# Reshaping a nanobody's interface with an archaeal ASCH domain protein

The starting design is a nanobody that sits against an archaeal ASCH domain-containing protein, using all three CDR loops and part of its framework. Every structure and binding outcome here is a computer prediction, not a measurement.

Target sequence: MLMLLFNRCLVEPILTGRKVETRRVWKRCLVKPNRVYTASTDYSRDGIFARLYIKYVKRQRLGEMSDEDAMLEGFSSLEEFKNVWVGCYGIDSWDPMLEVYVIGFKVVDATTATITHPECCCRAESPHSLMSPLPSQA

Starting nanobody: QVQLQESGGGLVQAGGSLRLSCAASGSISDFYGTTWYRQAPGKQREWVATMLSNSLTAYASSVEGRFTLSRDNAKNTVYLQMNSLKPEDTAVYYCNLYQGRRSYWGQGTQVTVSS

Backbone model:
Amino acid sequence: MLMLLFNRCLVEPILTGRKVETRRVWKRCLVKPNRVYTASTDYSRDGIFARLYIKYVKRQRLGEMSDEDAMLEGFSSLEEFKNVWVGCYGIDSWDPMLEVYVIGFKVVDATTATITHPECCCRAESPHSLMSPLPSQA
Amino acid sequence: QVQLQESGGGLVQAGGSLRLSCAASGSISDFYGTTWYRQAPGKQREWVATMLSNSLTAYASSVEGRFTLSRDNAKNTVYLQMNSLKPEDTAVYYCNLYQGRRSYWGQGTQVTVSS
């Protein structure tokens, strides 16, 4: 069963409404609009922190991103988003022509027992949800 | 322009209770959620709990089962009931309202839990 994986530092932005979009580098779209998916920090049940209703899916090239898009991702600016992206995917990974899936969502269920508040995700110490739902992107 | 006022902080002995209030000058139902954070001296600000506009609640594991969110829409106020308080709960507590590009913070209320 597909779970949308997120770095632990993104849990709080998602639950507080600061993060309502995620950008995924997928060969094909793995989610559909108007469906609910489990959000987790890992593949275990203990990592589950929310269920997300998918509002829309669209395509975007990274070069088309604005500061507003970065804020929907839960970051303060495009520069911050780029820095995290490069930290997760490598120094040469910011390709303005790279097409990503943009997934817009809202929280429709949350668990109180699975949530911890780790350090902010602006540090790219763990490759995670910004990169891909695929395990090979760890 | 929305203004927030936190209240209800104070000094309490371990095991005691306090109720914090976050009162907004406008309708809180217009915001995605209301969040409590806390910050102890020399530490990073820590997420405590969030109530979403649909009344779903989420809590940090450190407070789960001891803290409870509620709200009164007629008063545009969200409450944080804090029970079984521990010295580790000592911090300045901040309320945040967030919706998209808008974020509003109060000035904070001090909670001190003595052993």

Numbering is sequential along each chain, without an antibody scheme. Binder Y32, T35, Y37, W47, T50, A58 and Y98 surround target E12 to R18, a helix end and its following loop. Binder L52 and L56 rest on the target strand V107 to D109, while binder R101 reaches a second helix. Each candidate mutates the parent sequence, meaning the best design so far.

## The strand and the second helix

What does L52V do to the CDR2 leucine resting on target V107? Predicted affinity falls sharply, and the nanobody has no reliable modelled placement. Valine may be too short to fill this space, though there are no contacts to check.

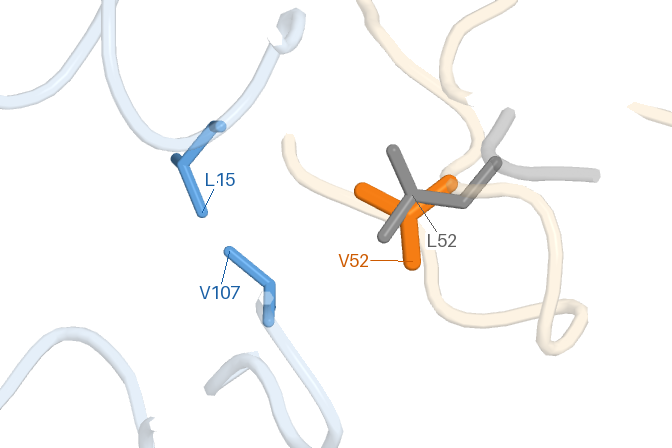
L52V near target L15 and V107, with the old side chain gray, the new one orange and target residues blue. Each close-up shows one of several predicted models, with close polar atoms joined by dashes; a bond that most other predictions lack is treated as absent in the text.

How does R101I fare, where the CDR3 arginine touches target M71 and forms a salt bridge with target E68? Predicted affinity is about unchanged. Isoleucine lies against target E68, M71 and L72, so nonpolar contact may offset the lost charge pair.

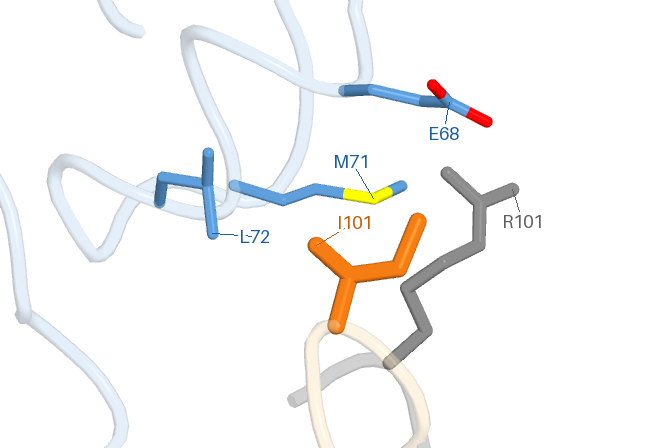
R101I beside target E68, M71 and L72.

What follows from L52I and L56A, at the leucines covering target V107, V108 and D109? The candidate is predicted to bind more weakly. Isoleucine still meets target V107, but alanine only grazes the other two. Either the altered branching or the reduced coverage could be responsible.

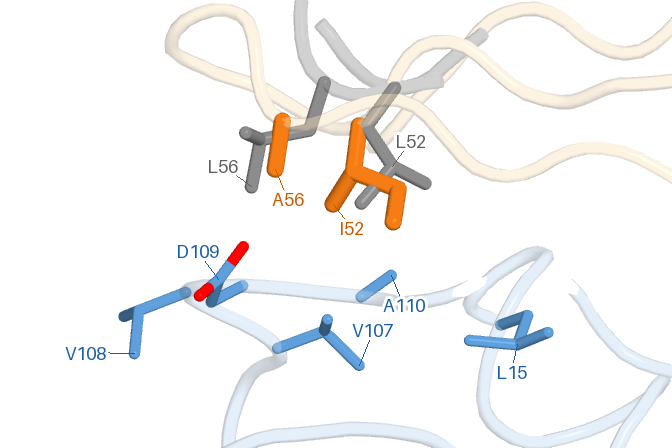
L52I and L56A with target L15 and V107 to A110.

## The loops and neighbouring helices

What about Y32K with Y98F? Binder Y32 touches target T16 and G17 and hydrogen-bonds to the target V107 backbone, while binder Y98 covers target G17 and R18. Predicted affinity falls steeply. No dependable pose emerges, and neither mutation can be blamed alone.

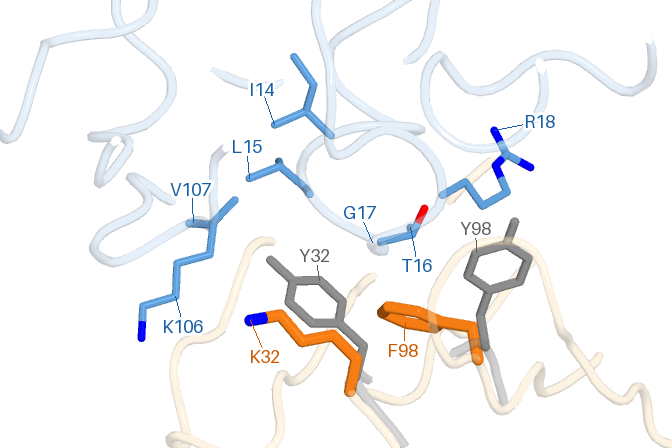
Y32K and Y98F laid onto the parent's pose, near target T16, G17, R18 and V107.

Does Y59W matter, at a CDR2 tyrosine that only brushes target T112 and I115? Predicted affinity stays about level. Binder W59 and S61 gain backbone hydrogen bonds to target A113, which apparently bring no net benefit here.

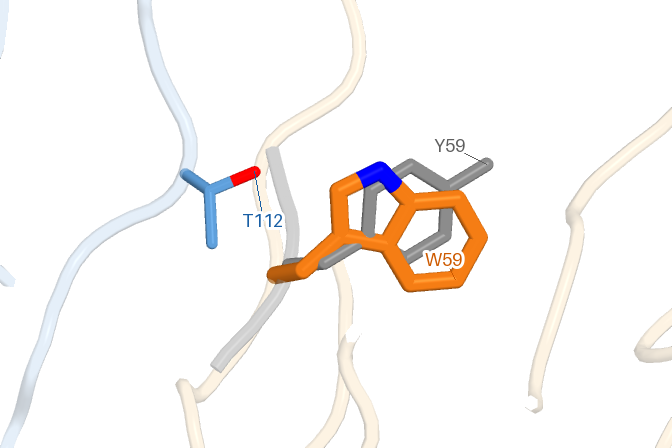
Y59W beside target T112.

Can R101K stand in for the arginine at target E68 and M71? The candidate is predicted to bind about as tightly as the parent sequence. Lysine preserves both contacts and the salt bridge, as suits another long, positive side chain.

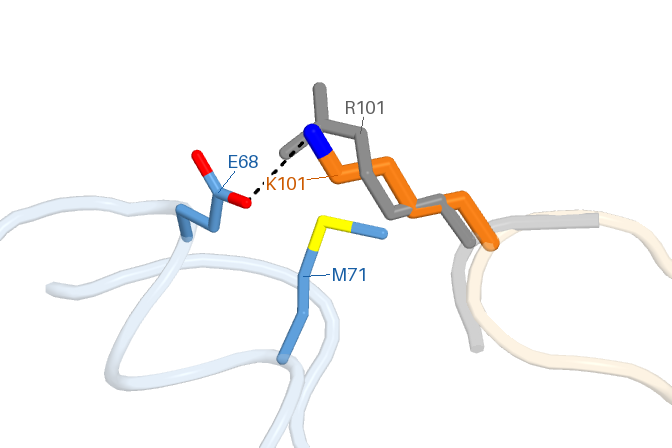
R101K with target E68 and M71.

What comes of T57R, at a threonine skimming target A110, together with Y98Q over target G17 and R18? Predicted affinity hardly moves, so the starting design remains the parent sequence. Arginine finds no stable partner, and glutamine keeps both loop contacts, suggesting that a ring is dispensable in this setting.

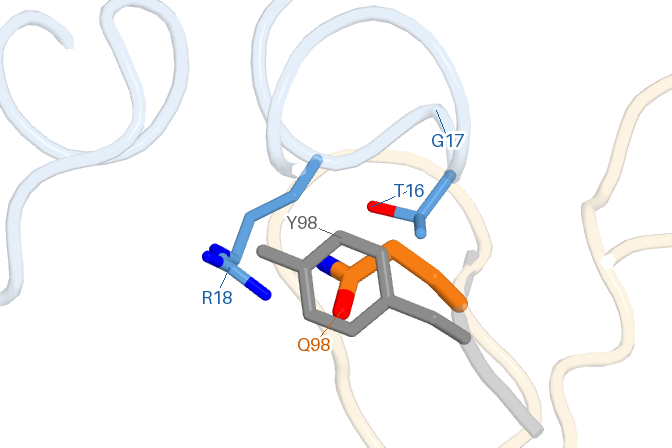
Y98Q near target T16, G17 and R18.

How does G33S affect a CDR1 position with no lasting target contact? Predicted affinity rises, and this candidate becomes the parent sequence. Serine touches target T16 and hydrogen-bonds to its backbone, probably satisfying an exposed polar group at the helix end. Binder Y59 and S61 also gain backbone bonds to target A113.

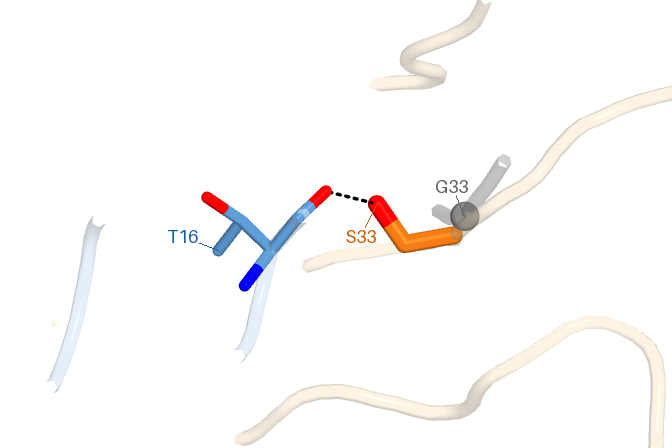
G33S beside target T16.

## Around the first helix

What happens with T50F, where the CDR2 threonine leans on target T16? The candidate is predicted to bind far more weakly. Phenylalanine reaches target E12, L15 and T16, but the nanobody shifts, and its T35, Y37 and W47 each lose packing on that helix. The ring seems too bulky for this spot.

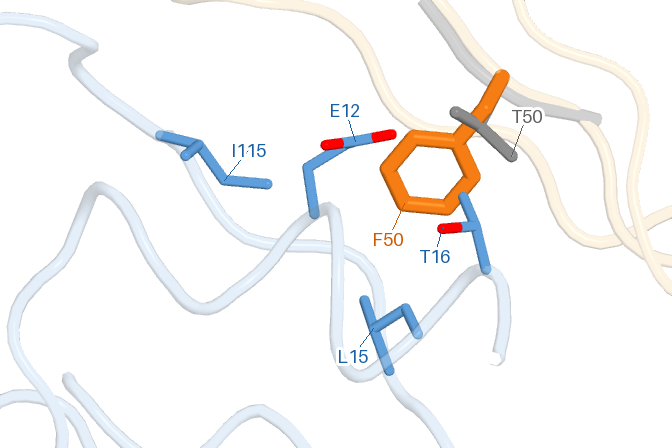
T50F with target E12, L15, T16 and I115, the old binder laid onto the new pose.

Where does S33N with Y98Q lead, changing the serine bonded to target T16 and the tyrosine on target G17 and R18? Predicted affinity falls. Asparagine keeps the hydrogen bond without the packing, glutamine scarcely reaches target R18, and binder Y32 loses its packing too. Since Y98Q was tolerated earlier, S33N or the pairing may be the cause.

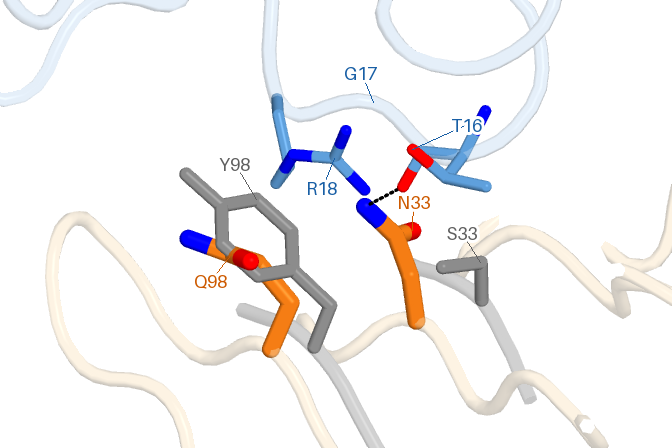
S33N and Y98Q around target T16, G17 and R18.

What is the effect of L56P, over target V108 and D109, combined with Y98W, over target G17 and R18? This pair is predicted to bind more weakly. Proline retains the strand contacts, while tryptophan loses target G17. A constrained backbone or an oversized ring could explain it.

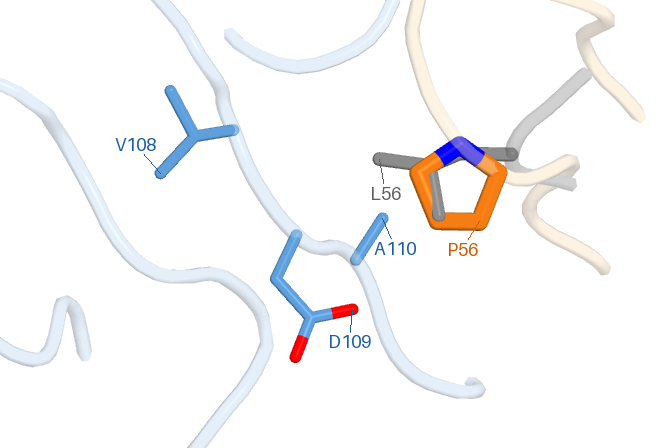
L56P against target V108, D109 and A110.

## Along the strand

How do Y32T and L56G fare, replacing the tyrosine at target T16, G17 and V107 and the leucine at target V108 and D109? Predicted affinity holds roughly steady, and the parent sequence stays. Both positions largely let go of the target, but binder N54 gains a hydrogen bond to the target V108 backbone, which may compensate.

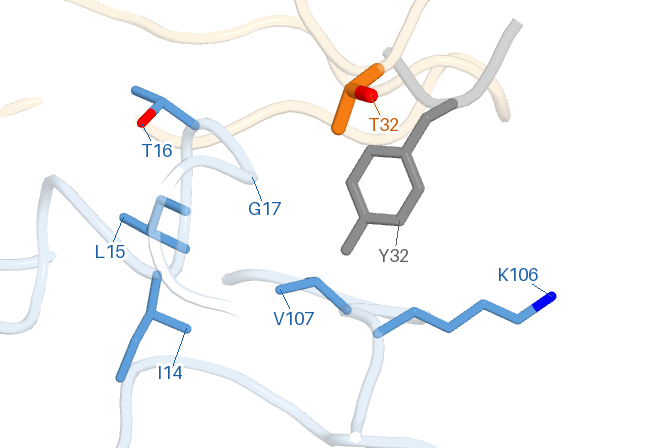
Y32T near target T16, G17 and V107.

What of L56V with Y98F, again at the leucine on target V108 and D109 and the tyrosine on target G17 and R18? The candidate is predicted to bind more tightly, and both mutations are carried forward. Valine meets target D109 and A110, and phenylalanine keeps the loop contacts. New hydrogen bonds join binder N54 to the target V107 backbone and binder S61 to target T114. CDR2 may settle better, though neither mutation is tested alone.

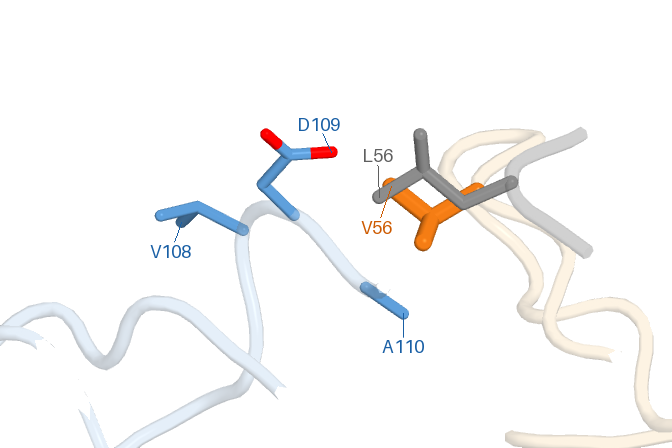
L56V beside target V108, D109 and A110.

What results from L52W and N54K, where leucine touches target V107 and asparagine bonds to its backbone? Predicted affinity falls a long way. Tryptophan adds packing and a hydrogen bond at target L15, but lysine has no steady partner, and binder R101 loses its salt bridge to target E68. Crowding, the lost bonds or both may be responsible.

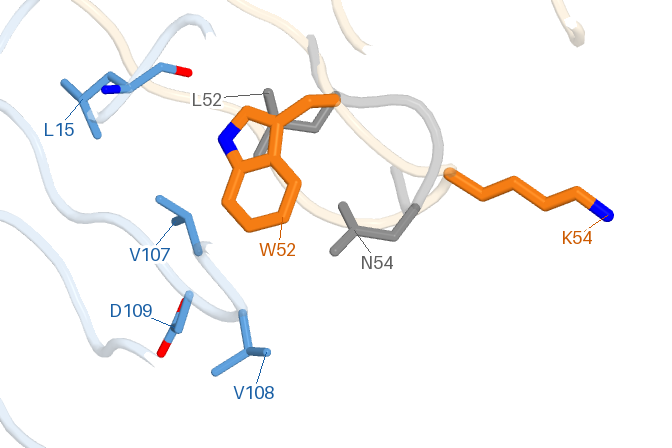
L52W and N54K with target L15 and V107 to D109.

How does the interface take A58L and Y59L, at the alanine against target L15 and the tyrosine whose backbone pairs with target A113? The nanobody is predicted to bind much more weakly. Its L58 spreads onto target V107, D109 and A110, the pose moves, and binder positions 54 and 59 lose their hydrogen bonds. Extra bulk at 58 plausibly acts as a wedge, although Y59L may contribute.

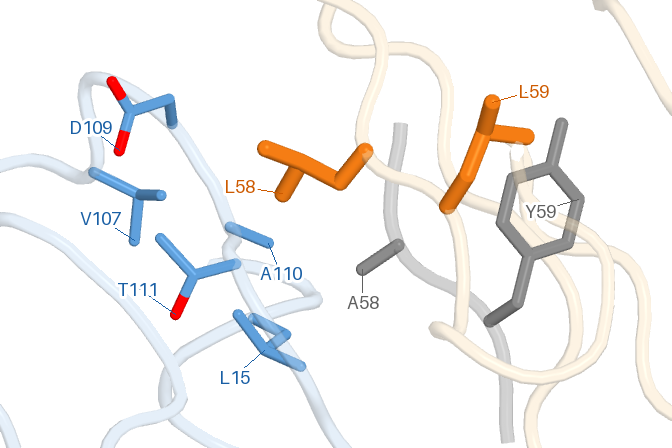
A58L and Y59L near target L15, V107, D109 and A110.

## The surface around target G17

What does Y32K do alongside T57L, where tyrosine covers target T16 and G17 and threonine grazes target A110? Predicted affinity rises, and both mutations enter the parent sequence. Lysine keeps target G17, leucine remains peripheral, and binder L52 gains target T16. These contacts do not clearly explain the gain. Y32K and Y98F now coexist despite their earlier steep loss, so their effect appears to depend on the surrounding sequence.

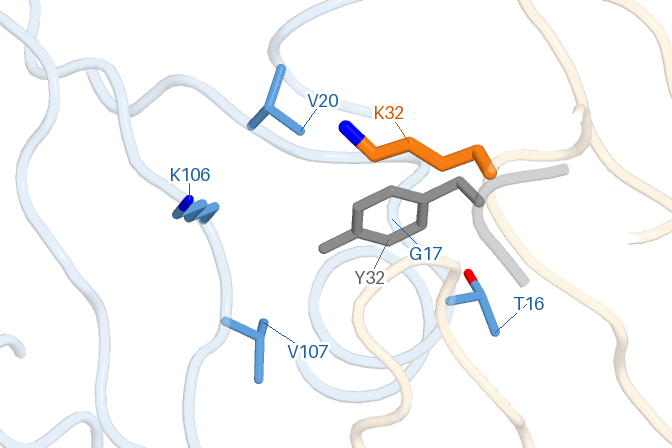
Y32K among target T16, G17, V20, K106 and V107.

What happens with F98Q and R101Y, replacing the ring on target G17 and R18 and the arginine at target E68 and M71? Predicted affinity falls. Glutamine holds only target R18, and tyrosine keeps the helix packing without the salt bridge. Each position tolerated a comparable change earlier, so the combination or the new background may matter.

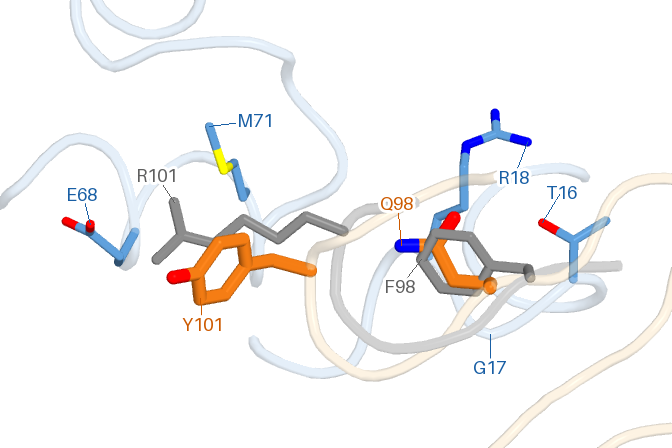
F98Q and R101Y with target G17, R18, E68 and M71.

How do L52F and S103N fare, where leucine touches target T16 and V107 and serine hydrogen-bonds to target R18? Predicted affinity is essentially unchanged, and neither is kept. Phenylalanine adds target L15 and G17, and asparagine preserves the bond. Binder S33 and Y37 lose contacts, however, perhaps cancelling the gain.

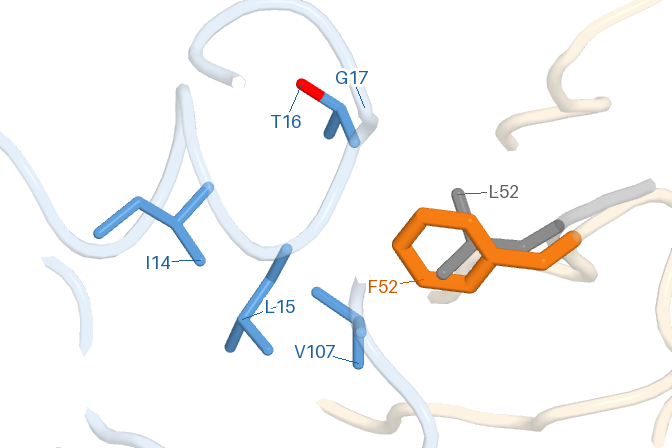
L52F beside target L15, T16, G17 and V107.

## The whole interface

The best design carries Y32K, G33S, L56V, T57L and Y98F. It is predicted to bind far more tightly than the start, with a confidently modelled interface.

Final nanobody: QVQLQESGGGLVQAGGSLRLSCAASGSISDFKSTTWYRQAPGKQREWVATMLSNSVLAYASSVEGRFTLSRDNAKNTVYLQMNSLKPEDTAVYYCNLFQGRRSYWGQGTQVTVSS

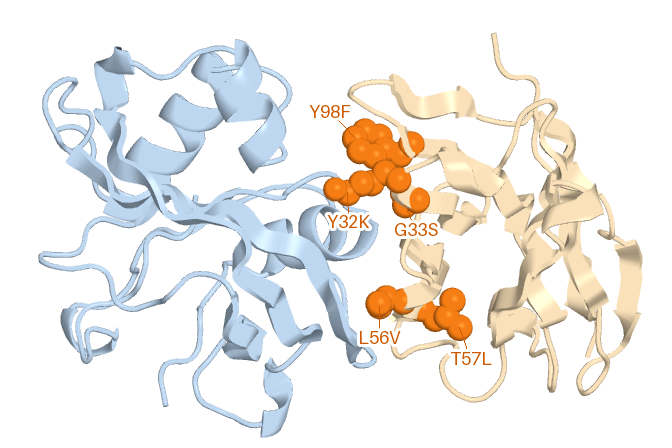
The final complex, with the target pale blue, the binder pale orange and side chains that differ from the start as orange spheres.

The predictions favor a close fit around target E12 to R18. Binder Y37 and W47 supply aromatic packing, a small serine at 33 bonds to the target T16 backbone, and compact residues at 50 and 58 leave room for the helix. Phenylalanine at binder 98 covers target G17 and R18.

Along the target strand, they favor leucine at binder 52, with phenylalanine tolerated, a hydrogen-bonding asparagine at 54 and a modest hydrophobe such as valine at 56. The backbone at binder 59 and 61 pairs with target A113, while binder 101 accepts arginine, lysine or isoleucine against the second helix.

The changes to avoid, by these predictions, are valine at binder 52, phenylalanine at 50, and the pairs L52W with N54K and A58L with Y59L. A larger side chain can touch more of this target and still lower predicted affinity when its neighbours lose their hold.